User: What is the target, and where does the binder sit on it?

Model: The target is a peptidylprolyl isomerase from Pseudomonadota, possibly one domain of a larger protein. The site combines an exposed strand, the aromatic and charged side chains beside it, and a neighbouring hydrophobic patch bordered by loops. All structures and binding effects here are computed predictions, not measurements.

User: Here is the target sequence: MKASSAWLLAFLSFPEEIPDNLTCRLNDMQIEKGTVVSLNYILSDSTGEILEKSNFPVSYLHGGYHDEMFPKVEEELTHKEAGYRCLVVMEPEDAFGEYDSDLVRVESRSRFPEDVVVGMKFEGGEEESDNVRIYTVTDIAEDKVVVDGNHPLAGQSVRFECEVTDVRPATAEELAHGHAHGPHGHGHGHEH

And here is the starting design, a 64-residue minibinder: QRIFKYYKLNENGEYEVYYKDDNGEFIKIIGAKPSKKAEILLKIEQYKKEGKSTLLLQKKLYKQ

How do they fit together?

Model: In the model, the binder's first strand pairs with the target's strand at E123 and G125. Its second helix lies against the target's Y41, M69, F70 and F96 and reaches the loop from G149 to P152. Each trial makes one edit to the template, meaning the best design so far, and is compared with it.

User: What does Y62A do, at the end of the binder's second helix?

Model: Predicted binding is reduced, so the template stays. The tyrosine hydrogen-bonds to the target's K121 and T136 and rests against its loop from G149 to P152. Alanine touches only the target's F96 and H151. Losing both the ring and its hydroxyl probably explains the result, though this trial cannot separate the two.

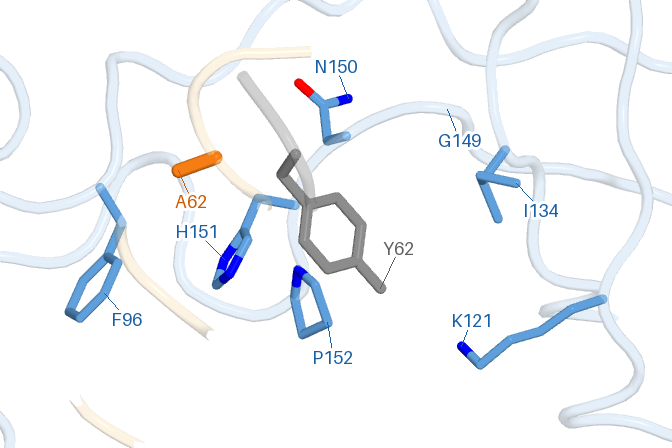
Y62A near the target's F96, K121 and G149 to P152, with the old side chain gray, the new one orange and target residues blue. Dashes in these pictures mark polar contacts in a single prediction; a bond that most other predictions lack is treated as absent in the text.

User: What about F4G, in the first strand?

Model: The modelled interface deteriorates sharply, and the edit is dropped. The phenylalanine nestles among the target's E107, F112, F122, G124, Y135 and V147. Glycine makes only a backbone hydrogen bond with the target's E123, and the binder shifts position. The ring appears to anchor the strand in a largely hydrophobic pocket.

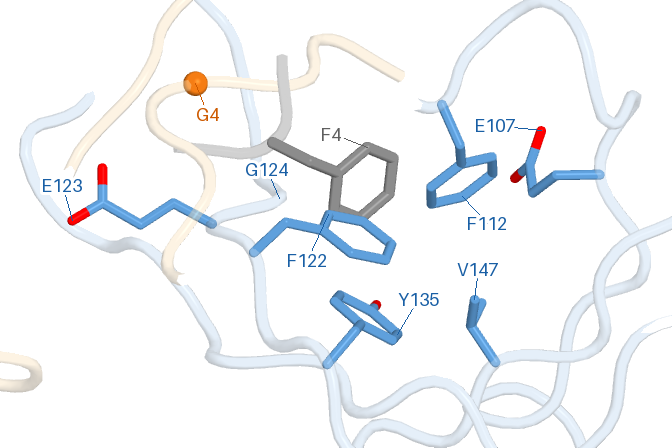
F4G with the target's E107, F112, F122, Y135 and V147.

User: How does Y7F fare, further along that strand?

Model: It brings a large predicted loss and is not kept. The tyrosine lies against the target's E123, while phenylalanine also touches K121, F122 and I134. Elsewhere, the binder's F4 loses contact with the target's F112. The hydroxyl may suit these partly charged surroundings, but the contacts do not clearly explain so large an effect.

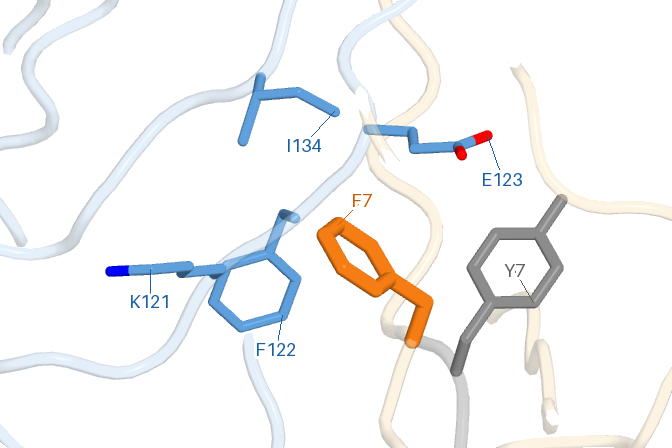
Y7F with the target's K121, F122, E123 and I134.

User: And R2T, in the loop at the binder's N-terminus?

Model: The modelled interface improves, and this design becomes the template. The arginine sits close to the target's R105, placing two positive charges together. Threonine hydrogen-bonds to R105 instead, keeps the backbone hydrogen bond to the target's R111, and fits against G124 and G125. Exchanging repulsion for a hydrogen bond is the likely benefit.

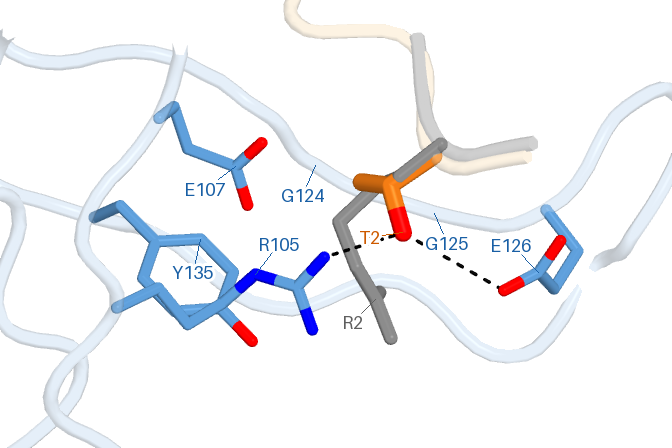
R2T with the target's R105, G124 and G125.

User: What happens with L41K, in the binder's first helix?

Model: It is predicted to be strongly deleterious, so leucine stays. Leucine leans on the target's K121, whereas lysine forms a salt bridge with the target's E123. Meanwhile, the binder's T2 and Y62 lose their hydrogen bonds to the target's R105 and T136. The new charge pair apparently cannot repay the lost packing and the disturbance elsewhere.

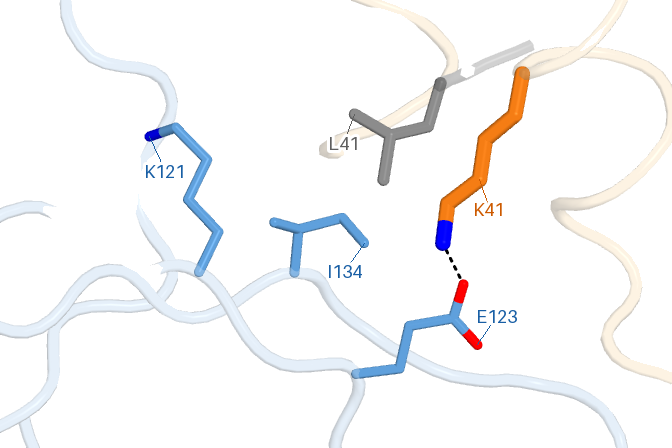
L41K with the target's K121, E123 and I134.

User: What is the effect of L56N, in the second helix?

Model: Predicted binding is reduced, and the template is unchanged. Leucine contacts the target's M69, but asparagine only grazes its D67 and E68. The neighbouring binder residue L55 also loses the target's F96. A short polar amide is probably a poor partner for the nonpolar methionine.

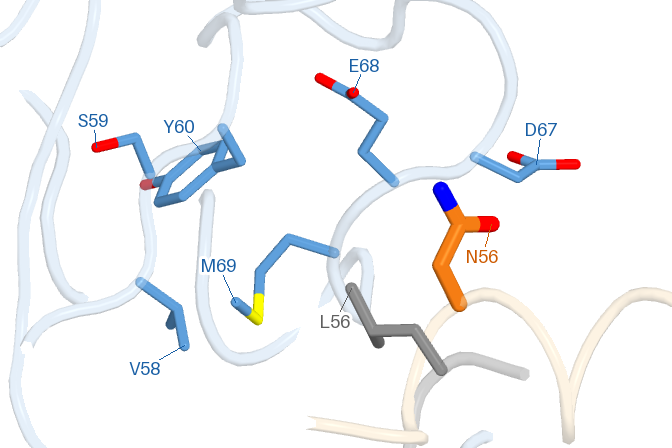
L56N with the target's D67, E68 and M69.

User: And K60A, a turn further along?

Model: This edit is predicted to be harmless, but it offers no gain and is not adopted. Lysine rests against the target's E68 without forming a salt bridge, and alanine scarcely reaches it. That contact seems dispensable, perhaps because the binder's K59 and K63 also meet E68.

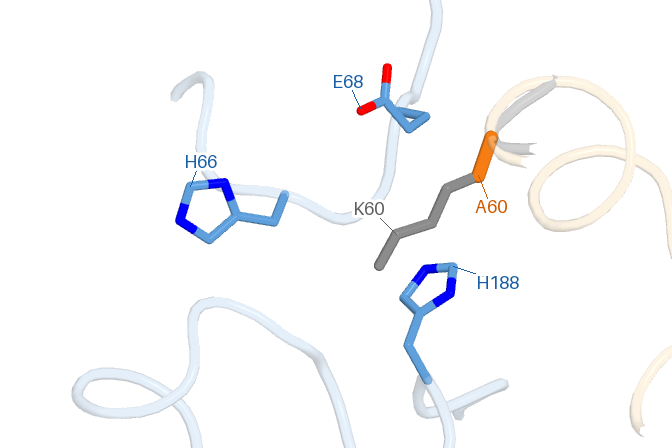
K60A with the target's H66 and E68.

User: What does K5L do, in the first strand?

Model: The predicted loss is large, and lysine is retained. Both residues make the same backbone hydrogen bond with the target's E123. Nearby, the binder's T2, F4 and Y6 lose contact with the target's G125, V147 and M120, respectively. The strand may sit differently, but the contact at position 5 itself explains nothing.

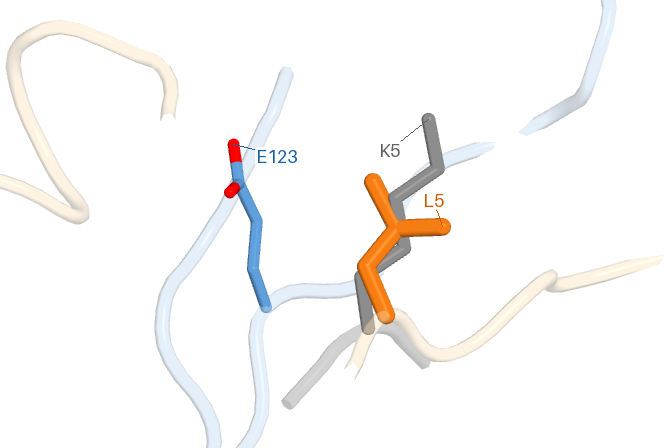
K5L with the target's E123.

User: How about I3N, where that strand begins?

Model: It is predicted to be very harmful and is discarded. Isoleucine makes a backbone hydrogen bond with the target's G125 and touches its E127. Asparagine loses both and merely brushes the target's R111 and E123 to G125. Isoleucine's branched side chain favors a strand conformation far more than asparagine's does, so it may hold the backbone in place for pairing.

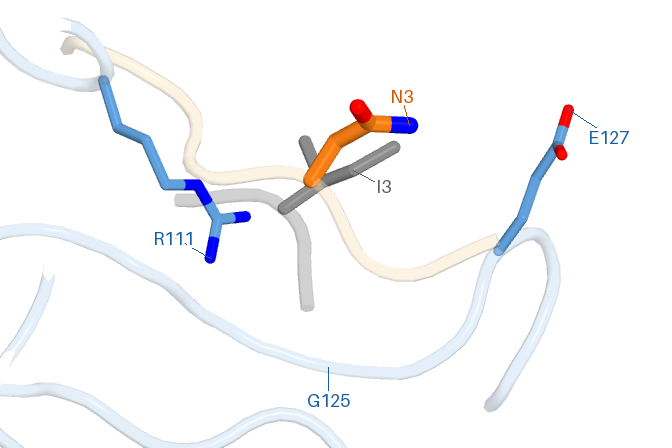
I3N with the target's R111, G125 and E127.

User: What happens at position 5 with K5R?

Model: Predicted binding is greatly reduced, so the template stands. Arginine keeps the backbone hydrogen bond to the target's E123 and adds a salt bridge with it. The contacts do not account for the loss. Since leucine also fares badly, neither hydrophobic bulk nor positive charge alone seems enough to replace lysine.

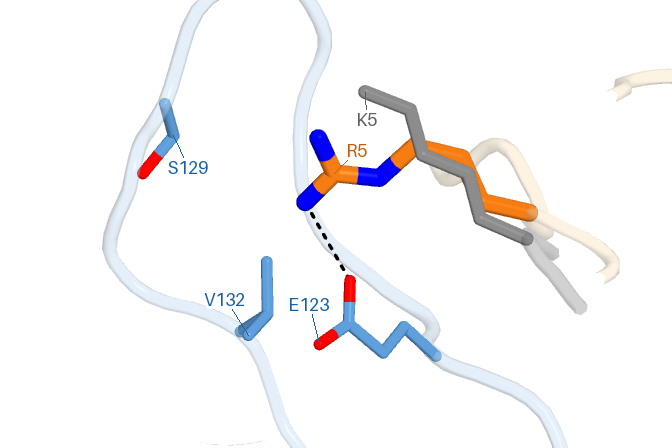
K5R with the target's E123, S129 and V132.

User: And F4V?

Model: The modelled interface deteriorates severely, and the edit is rejected. Valine gives up phenylalanine's pocket contacts and only skims the target's R111, F122 and E123. The binder shifts, and its T2 and I3 lose their hydrogen bonds to the target. Together with the glycine trial, this suggests that the pocket needs a large side chain, even when the smaller one is hydrophobic.

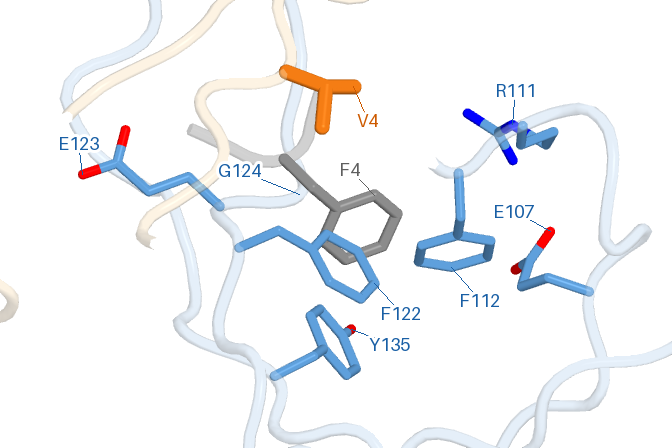
F4V with the target's R111, F112, F122, E123 and Y135.

User: What does L55F do in the binder's second helix?

Model: It is predicted to be neutral, and the template keeps leucine. Leucine touches the target's Y41, F70 and F96. Phenylalanine keeps the first two, exchanges F96 for M69 and F160, and adds a backbone hydrogen bond to the target's E52. The binder's Y62, however, loses its hydrogen bond to the target's T136. The patch seems to accept either hydrophobic residue, with gains and losses balancing.

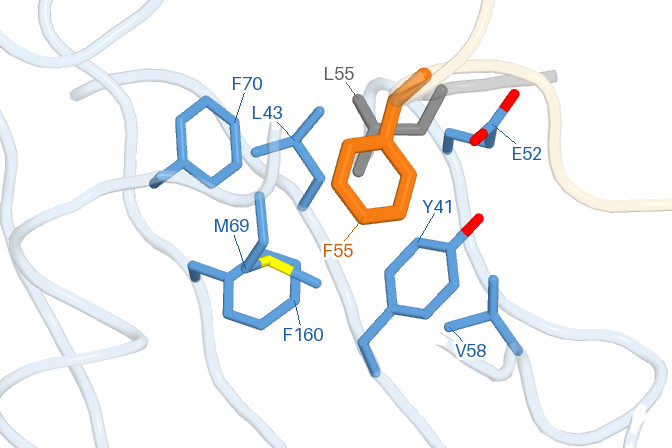
L55F with the target's Y41, E52, M69, F70 and F160.

User: How does Y6E fare, in the first strand?

Model: Predicted binding is essentially unchanged, so the edit is not carried forward. Tyrosine contacts the target's M120 and F122, and glutamate retains only F122. Tolerance of a charge here suggests that the position lies at the rim of the interface, where the ring adds little.

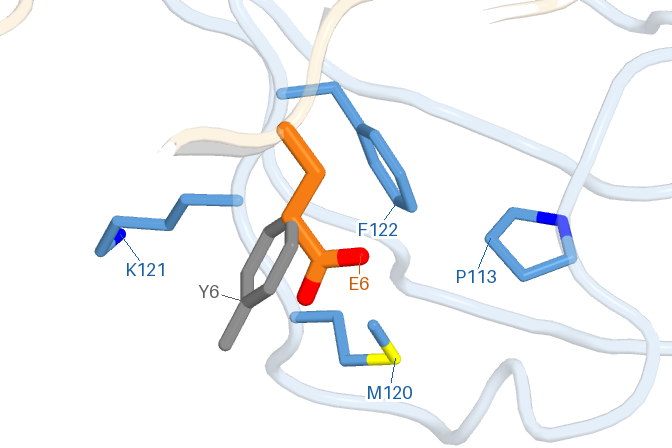
Y6E with the target's M120 and F122.

User: What about F4W?

Model: It is predicted to be beneficial and enters the template. Tryptophan keeps all of phenylalanine's partners, including the target's F112, F122, Y135 and V147, and also reaches its R105. The larger ring system probably fills the pocket more completely, which fits the losses with glycine and valine. The gain comes even though the binder's Y7 gives up a hydrogen bond that it makes to the target's E123 in the previous template.

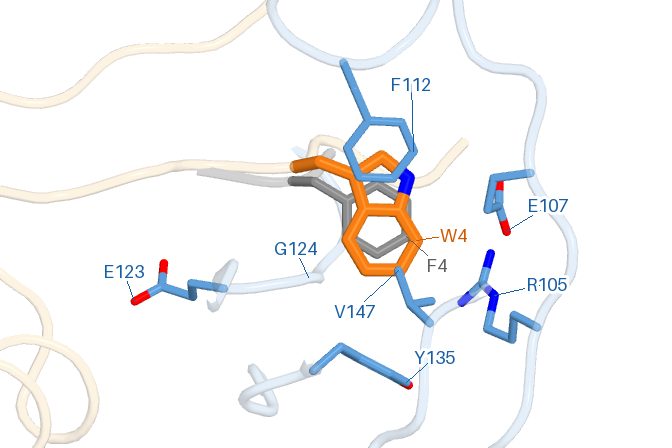
F4W with the target's R105, E107, F112, Y135 and V147.

User: And S35T, in the loop before the first helix?

Model: The modelled interface holds steady, and serine stays. Both hydroxyls hydrogen-bond to the target's E123, and threonine adds close contact with that residue and the target's V132. The extra methyl group seems to fit without contributing much.

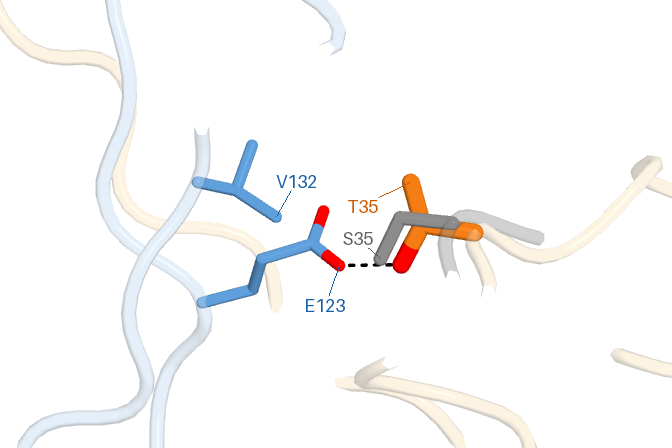
S35T with the target's E123 and V132.

User: What does Q58E do, in the second helix?

Model: There is no clear predicted gain or loss, and the template remains. Glutamine and glutamate both make only glancing contact with the target's H151. Next door, the binder's K59 trades a hydrogen bond to the backbone of the target's A95 for a salt bridge and hydrogen bond with its E68, apparently an even exchange.

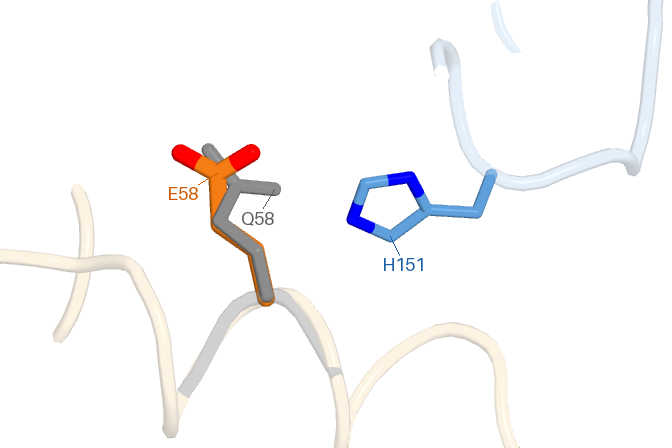
Q58E with the target's H151.

User: How does K5V turn out?

Model: It is predicted to be highly deleterious and is left out. The backbone hydrogen bond to the target's E123 persists, while the binder's T2 and Y6 lose the target's G125 and M120. Valine suits strands well, yet it fares as poorly as leucine and arginine. The predictions prefer lysine for a reason the contacts do not reveal.

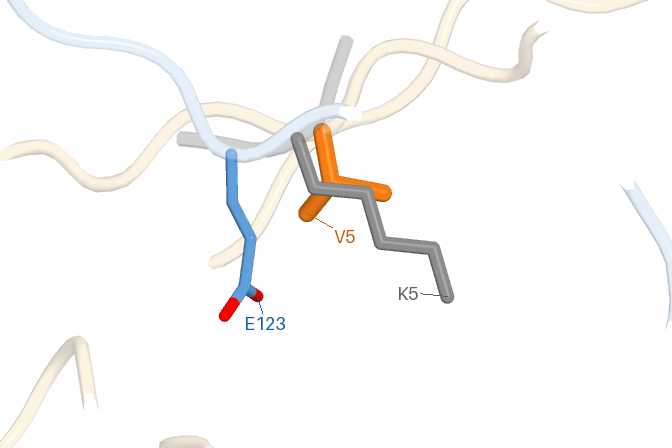
K5V with the target's E123.

User: And G51A, in the loop between the helices?

Model: Predicted binding is about the same, so glycine stays. Either residue hydrogen-bonds through its backbone to the target's N55. That bond needs no side chain, and the loop appears to have room for a methyl group.

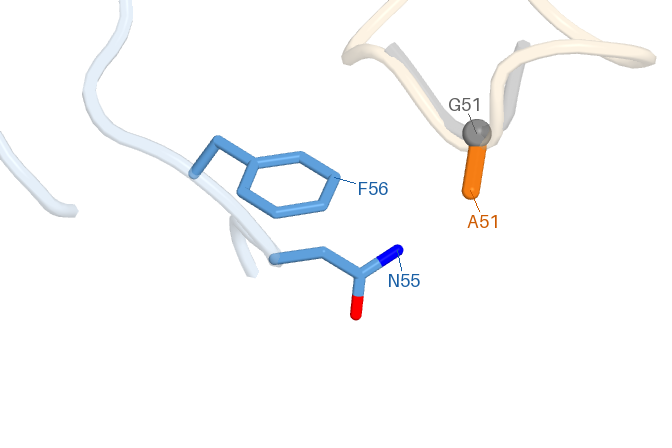
G51A with the target's N55 and F56.

User: Which design is best overall?

Model: It is the one carrying R2T and F4W. Its predicted binding is much improved over the start, and its interface is modelled with confidence.

Its sequence is: QTIWKYYKLNENGEYEVYYKDDNGEFIKIIGAKPSKKAEILLKIEQYKKEGKSTLLLQKKLYKQ

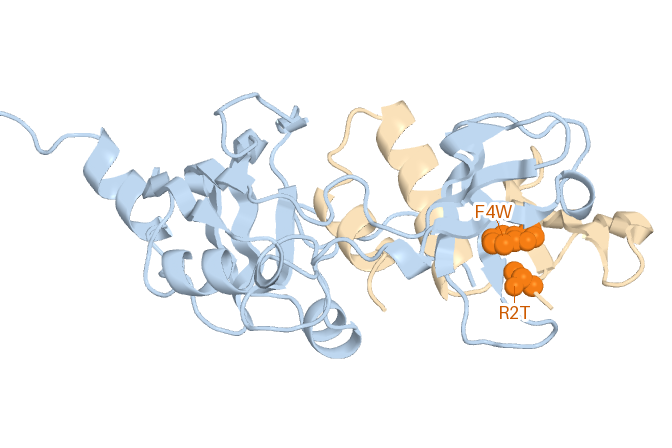
The whole final complex, with the target pale blue, the binder pale orange and the side chains that differ from the start as orange spheres.

User: What does this target want from a binder?

Model: The predictions favor a strand paired with the target's E123 and G125, anchored by a large aromatic residue at binder position 4. Tryptophan does best in that pocket, which is lined by the target's F112, F122, Y135 and V147. Beside the target's R105, binder position 2 does better with a small, neutral hydrogen-bonding residue than with arginine. The strand also favors I3, K5 and Y7, although the last two preferences are poorly explained.

In the binder's helices, the predictions favor leucine at 41 against the target's K121, leucine at 56 against its M69, and tyrosine at 62 against its loop from G149 to P152. Binder position 55 accepts leucine or phenylalanine, and positions 6, 35, 51, 58 and 60 each tolerate the one substitution tried.

They disfavor shrinking the aromatic anchors at 4 and 62, putting polar residues at 3, 41 or 56, and placing a positive charge beside the target's R105. An added salt bridge is not enough by itself, since both edits that form one directly with the target's E123 bring large predicted losses.